Q: What is the starting design, and how does it sit on its target?

A: The target is a DUF2867 domain-containing protein from Cyclobacteriaceae, possibly just one domain of it. All structures and binding outcomes here come from computation, not measurement.

Target sequence: MESGNEIREVMRFPFQGSREAVQAKLWRIGGESGWYFLTGLWKFRGLIDGMFGGVGFRQGRPHPKRLKVGDSLDFWRVREVDEKSGRLLLEAEMKLPGKVLLEWSLDADQLRQTITFLPKNKWGKAYWHLVLPIHKLIFWGMGRAIAKG

Starting binder: SEKKFKELLKKHPGDLEYIAKYVEDDEDEKILVKLVHKELAKLLDFKSLEELEEKNKSEDFEEIAKRVMKLMEKIEKDEDKEEAKKFLNSLMNF

A model of the two together, with the target as the first chain:
Amino acid sequence: MESGNEIREVMRFPFQGSREAVQAKLWRIGGESGWYFLTGLWKFRGLIDGMFGGVGFRQGRPHPKRLKVGDSLDFWRVREVDEKSGRLLLEAEMKLPGKVLLEWSLDADQLRQTITFLPKNKWGKAYWHLVLPIHKLIFWGMGRAIAKG
Amino acid sequence: SEKKFKELLKKHPGDLEYIAKYVEDDEDEKILVKLVHKELAKLLDFKSLEELEEKNKSEDFEEIAKRVMKLMEKIEKDEDKEEAKKFLNSLMNF
């Protein structure tokens, strides 16, 4: 029996700032800090906000710097957090044809970013593959910005 | 079949989630993904679907980002590009 339902994308970004600066930037994600748009995509903030919930009509976040399991970061829920390893796991809480997990961890010299989609059914799987090239671009821009510190 | 998805895309150009509901097997998925990504490659001024796939696979996201930003600026102020706006928005899950 093969586990072929999940679709995972892993990206790695060498630190462009100190490990501490990168972790601090990651820990501020969401709310007033936003989701770290690509340079030049700020004009299309509405498109990104729909994906992450950062238009100011969702909850924001409870604390600007502190992360705790169960915290709401706009449309995302903190499922796991480990300050020592710089690990943060979020689950999307918007209506989607499957479950989306977004995870970061800090290795010795790079940020690892993982997006996992668990489709609900065949058309959820098809939908994710349809949107994947654009979604990869958005997540790449986010991870690149975080790694700058 | 390919004909089925071409007709659905013509009828519902901004609703990829809805069209995905007509996928019944892996072959349907391959056909629909190919049609949609071919249209994306065309809008981004790639020479072919293969070129877009090559950039995506090699993770040359700076090039893809430049083309996406150029496309978005072009269609942002152009009401004649409403179908392209709907298509792009559907890819971004709005």

The binder is a helical, 94-residue minibinder. Its second and third helices lie along the target's helical stretch from W123 to I134. Its fifth helix covers target K136, L137 and W140 and extends to F44, while its sixth meets target L47, V131 and I134.

Q: How does the first candidate, F94M, fare? The binder's last residue, F94, has no stable contact at the start.

A: It comes out behind in the prediction. The methionine settles against target W76, M94, V100, W128 and F139, while binder M72 loses target L47. The added contacts do not explain the setback, and the starting design remains the current lead.

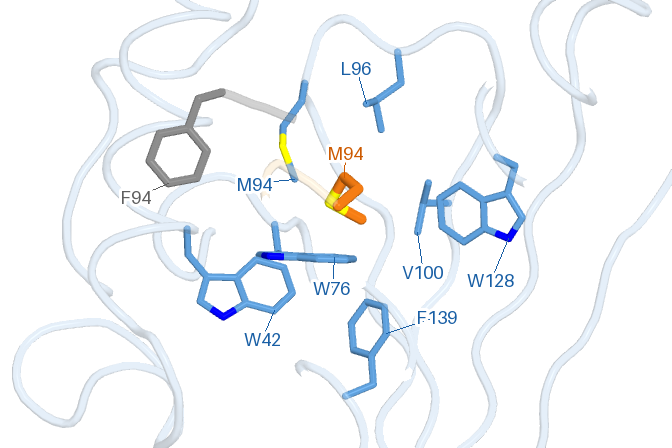
F94M near target W76, M94, V100, W128 and F139, with the old side chain in gray (overlaid on the new pose), the new one in orange and target residues in blue. Only one of the repeated predictions is pictured each time, with dashes for its possible hydrogen bonds; the text follows the consensus of the predictions, so the two can differ.

Q: In the binder's second helix, L16 only grazes target Y127 and L130. What does L16F do?

A: The prediction puts it behind. The ring rests against both residues, but binder N56 loses its hydrogen bond to target K136, and binder M72 loses target L47. The extra bulk may shift the fit elsewhere.

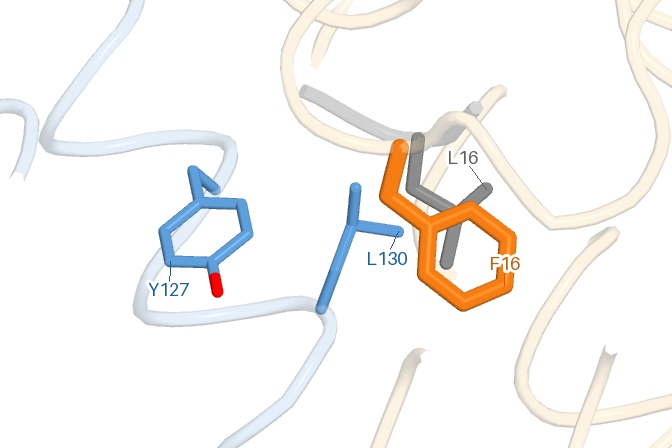
L16F beside target Y127 and L130.

Q: What about A65D, in the fifth helix, where the alanine touches target L137?

A: This candidate comes out ahead and becomes the current lead. The aspartate meets target T39 and hydrogen-bonds to the backbone of G40, and binder V68 gains target L41. A longer, polar side chain probably helps by engaging loop backbone that alanine cannot bond with.

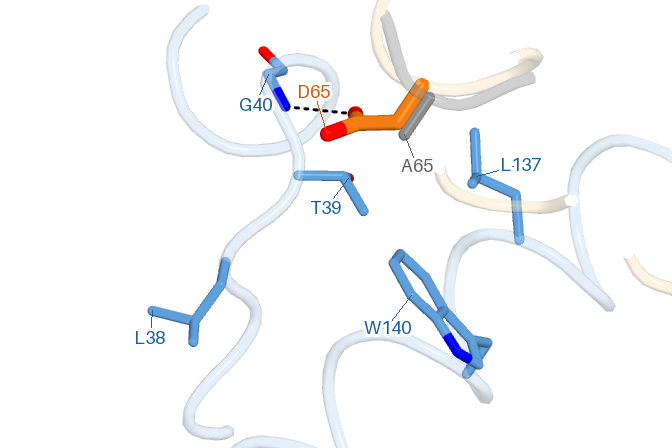
A65D with target L38, T39, G40, L137 and W140.

Q: In the current lead, A20 of the second helix rests on target Y127. How does A20V compare?

A: The two finish about level, so alanine stays. Valine adds target W123 and A126, but binder E17 loses W123. The site seems to accept a slightly larger group with no net benefit.

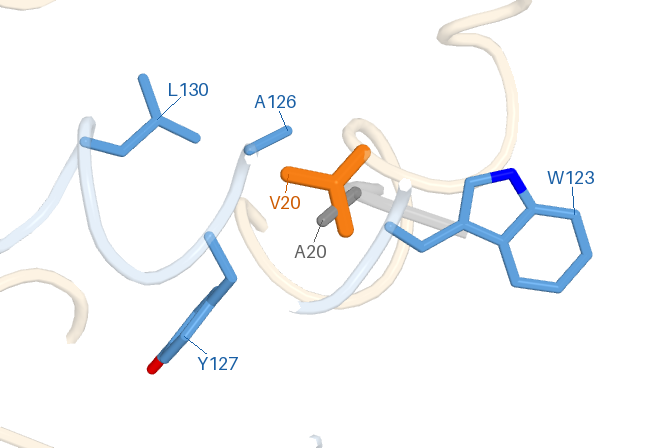
A20V among target W123, A126, Y127 and L130.

Q: Binder D65 touches target T39 and bonds to the backbone of G40. What happens with D65H?

A: Histidine comes out ahead in the prediction and is carried forward. It lies against target L38 and hydrogen-bonds to the backbone of T39, while binder M72 gains target L41 and binder M92 gains target L47. The ring plausibly preserves a polar link to the loop while offering more surface for packing.

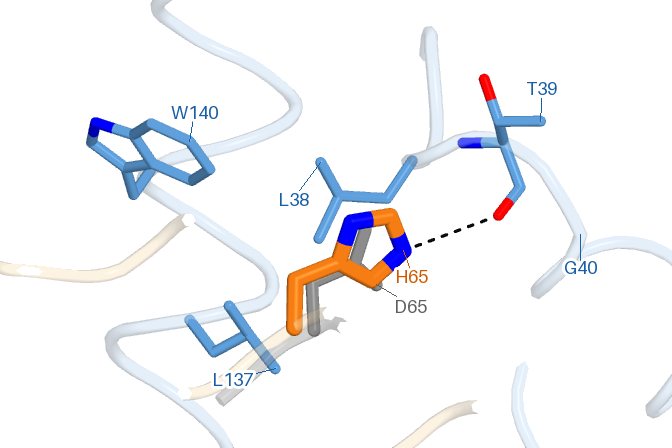
D65H with target L38, T39, G40, L137 and W140.

Q: M92, in the sixth helix, nestles against target L47 and I134. Where does M92F land?

A: Far behind the current lead. Phenylalanine contacts target L41, I134 and I138, and its backbone bonds to R45, but it leaves L47. Binder H65 and N93 lose their hydrogen bonds to the backbone of target T39 and L47, respectively. A rigid ring may force a rearrangement where flexible methionine fits.

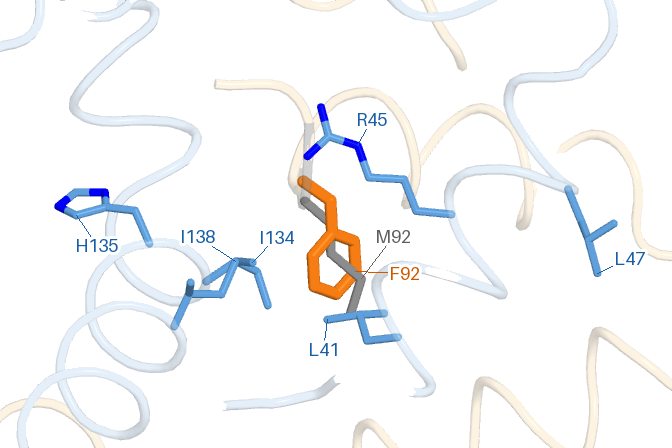
M92F amid target L41, R45, L47, I134 and I138.

Q: In the current lead, the binder's F94 now sits among target M51, M94, L96, V100, W128 and H135. What comes of F94Y?

A: It falls behind in the prediction. Tyrosine keeps no lasting contact, and binder L91 loses its backbone hydrogen bond to target H135. The hydroxyl may be unwelcome in this largely nonpolar site. Since methionine also trailed, albeit in an earlier design, a plain aromatic ring seems the best fit of those tried.

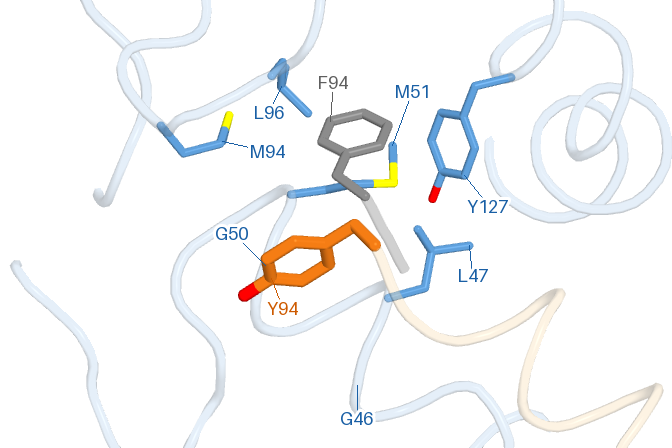
F94Y with target L47, G50, M51, M94, L96 and Y127.

Q: And L40E? That leucine, in the third helix, leans on target I134.

A: This swap comes out well behind. Glutamate still reaches I134, but binder H65 loses its bond to target T39, and binder M92 loses target L47. Placing a charge against a hydrophobic side chain is probably costly, since it gives up water without gaining a partner.

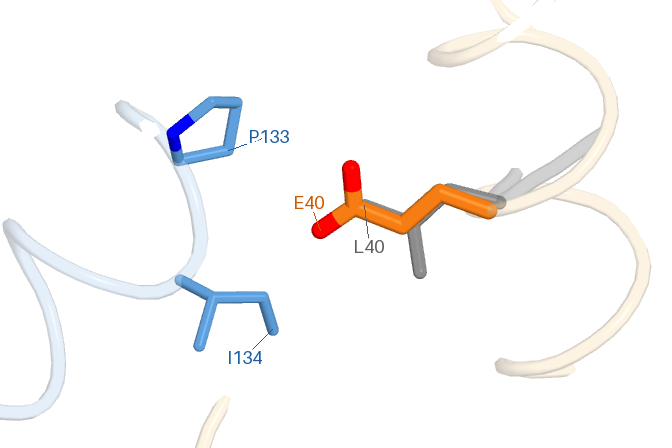
L40E next to target P133 and I134.

Q: N56, in the fourth helix, touches and hydrogen-bonds to target K136. What is the result of N56D?

A: The prediction places it ahead, so the current lead now carries D56 alongside H65. Aspartate forms a salt bridge with K136. It is nearly the same shape as asparagine, so the gain likely comes from matching the lysine's positive charge.

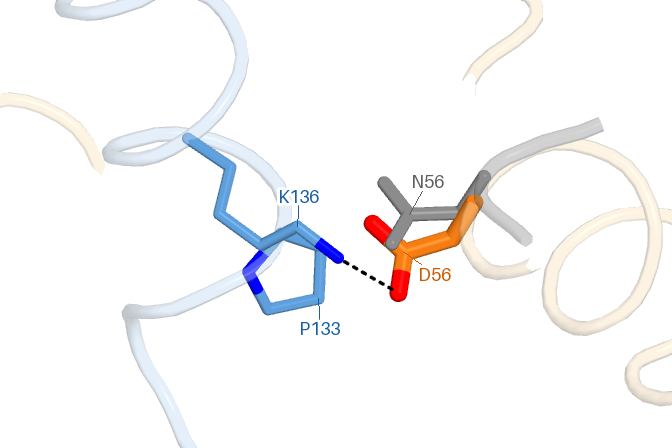
N56D beside target P133 and K136.

Q: Binder E17, in the second helix, lies across target W123 and Y127. Does E17M change anything?

A: It comes out roughly even, and glutamate is retained. Methionine holds both aromatic neighbors and adds target P97. Either long side chain can apparently cover these rings, with or without a charged tip.

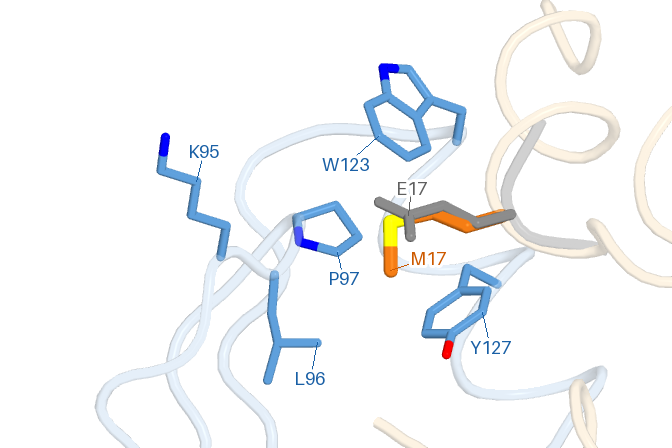
E17M near target P97, W123 and Y127.

Q: What about K38E, in the third helix, where lysine has no regular contact with the target?

A: The prediction is essentially unchanged, and lysine stays. Glutamate finds no partner either, so the charge reversal is probably too far from the target to matter.

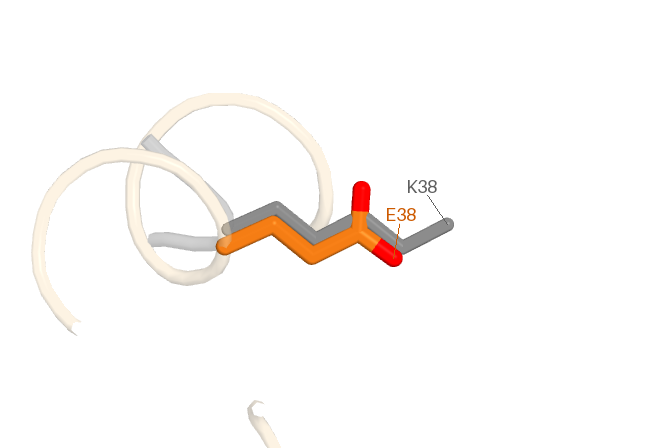
K38E, with no target residue near enough to draw.

Q: E83, in the sixth helix, also makes no lasting contact. How does E83D do?

A: It ties, more or less, and is not carried forward. Aspartate likewise stays clear of the target, and shortening a side chain outside the interface seems to count for little.

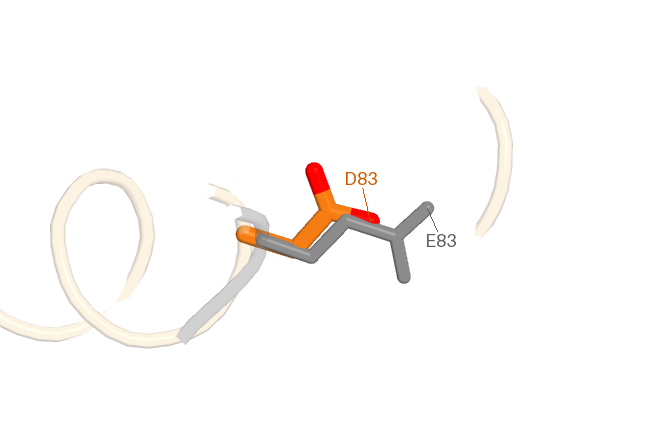
E83D, with no target residue in drawing range.

Q: In the third helix, E29 forms a salt bridge with target K125, touches A126 and hydrogen-bonds to H129. What follows from E29D?

A: The candidate comes out behind. Aspartate keeps A126 and H129 but loses the salt bridge, and binder D26 loses its own bridge to K125 too. The charge is the same, so the shorter reach is the likely problem.

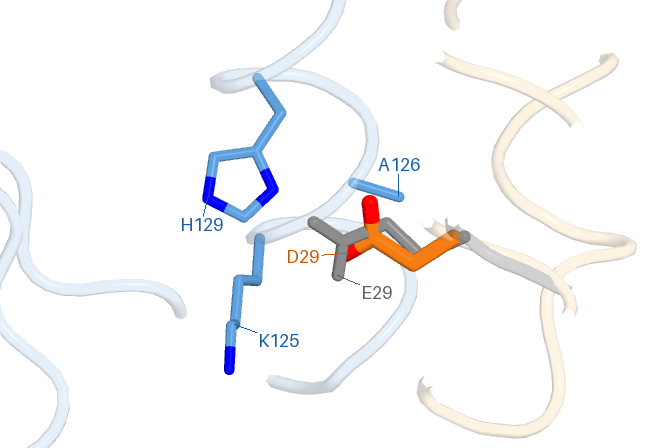
E29D with target K125, A126 and H129.

Q: F61, in the fifth helix, fits against target M11, K136, L137 and W140. How does F61Y turn out?

A: Tyrosine ends up behind in the prediction. It touches the same residues, so its contacts offer no clear explanation. One possibility is that the hydroxyl is awkward to accommodate among mostly nonpolar surfaces.

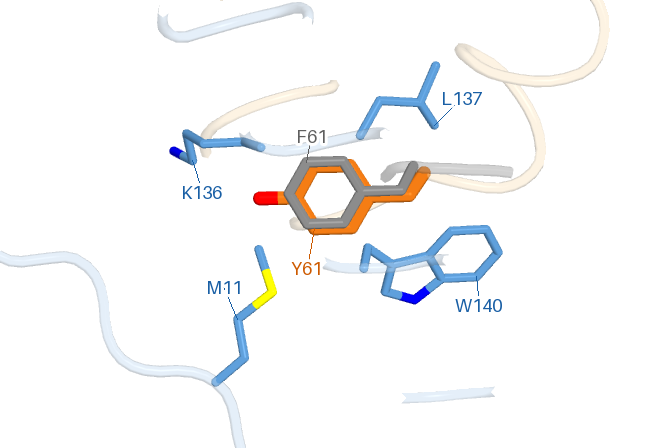
F61Y among target M11, K136, L137 and W140.

Q: H37, in the third helix, hydrogen-bonds to the backbone of target H129 and L130 and rests on P133. What does H37S give?

A: A candidate that comes out far behind, with no reliably predicted placement on the target. There are therefore no new contacts to interpret. Serine can form hydrogen bonds, but it is probably too short to replace histidine's backbone links and its packing against the proline.

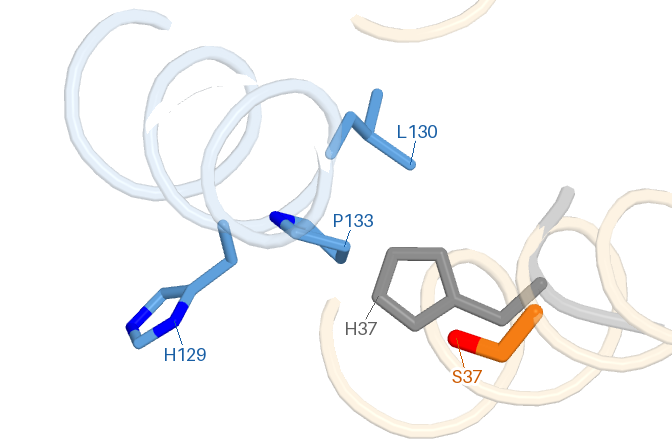
H37S with target H129, L130 and P133.

Q: What if binder F61, with its contacts to target M11, K136, L137 and W140, undergoes the swap F61I?

A: It trails the current lead by a wide margin. Isoleucine keeps the other neighbors but misses M11, and binder H65 and N93 lose their bonds to target T39 and L47. Being hydrophobic seems insufficient here without the ring's reach and flat shape.

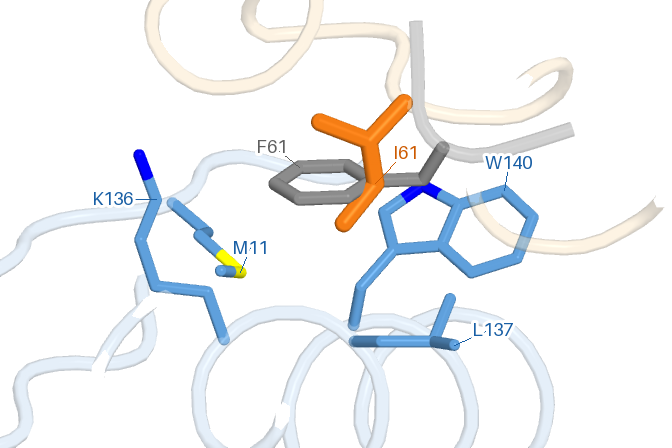
F61I with target M11, K136, L137 and W140.

Q: And F61D, replacing that same phenylalanine?

A: This one comes out far behind, and the prediction cannot settle on a dependable binding arrangement. Although target K136 is nearby, a small, charged residue presumably leaves the hydrophobic patch uncovered. Together, the swaps here suggest a need for a large, nonpolar ring.

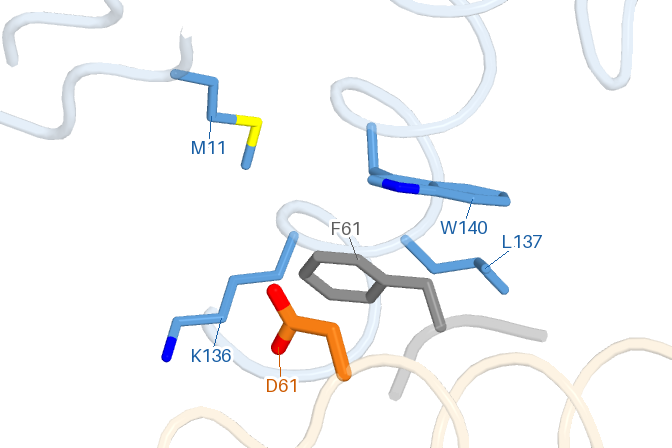
F61D with target M11, K136, L137 and W140.

Q: Binder E29 still engages target K125, A126 and H129. How does E29A compare?

A: The prediction leaves it a long way behind. Alanine merely brushes A126, with no salt bridge or hydrogen bond, and binder E17 and A20 both lose target Y127. Aspartate kept the H129 bond and fell less far, which suggests that both polar links matter.

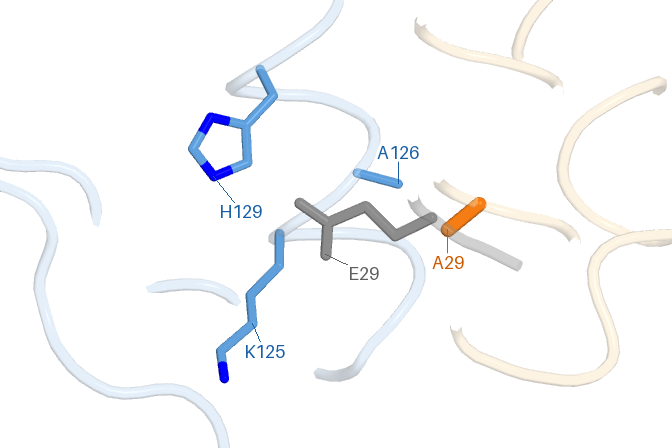
E29A with target K125, A126 and H129.

Q: Which design is best overall?

A: The one carrying N56D and A65H, the latter reached by way of aspartate. It comes out far ahead of the start in the prediction, and its interface is modelled with confidence.

Final binder: SEKKFKELLKKHPGDLEYIAKYVEDDEDEKILVKLVHKELAKLLDFKSLEELEEKDKSEDFEEIHKRVMKLMEKIEKDEDKEEAKKFLNSLMNF

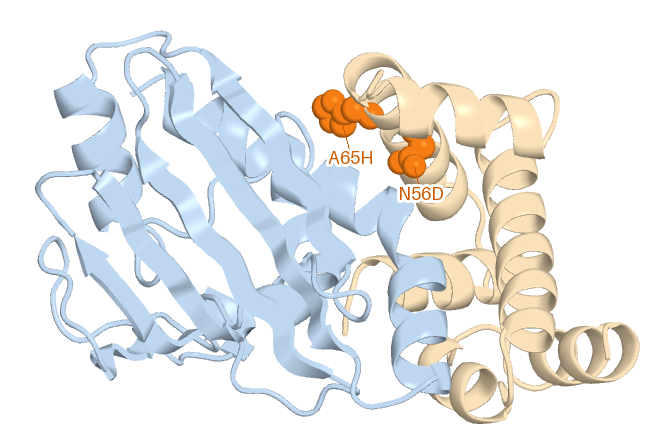
The final complex, with the target in pale blue, the binder in pale orange and the side chains changed from the start as orange spheres.

Q: What does this target want from a binder?

A: The predictions favor a hydrophobic center with polar links of the right length. On the nonpolar side, they prefer phenylalanine at binder position 61 against target M11, L137 and W140, leucine at 40 against target I134, and flexible methionine at 92 against target L47 and I134. The binder's terminal phenylalanine does best near target M51, L96 and W128.

For polar links, they favor binder H37 on the backbone of target H129 and L130, binder H65 on the backbone of target T39, binder E29 reaching target K125 and H129, and binder D56 paired with target K136. Binder positions 17, 20, 38 and 83 tolerate the swaps tried.

The predictions discourage shortening binder residues 29 or 37, adding charge at 40 or 61, adding a hydroxyl at 61 or 94, and putting phenylalanine at 16 or 92. Extra contacts alone do not reliably improve predicted binding.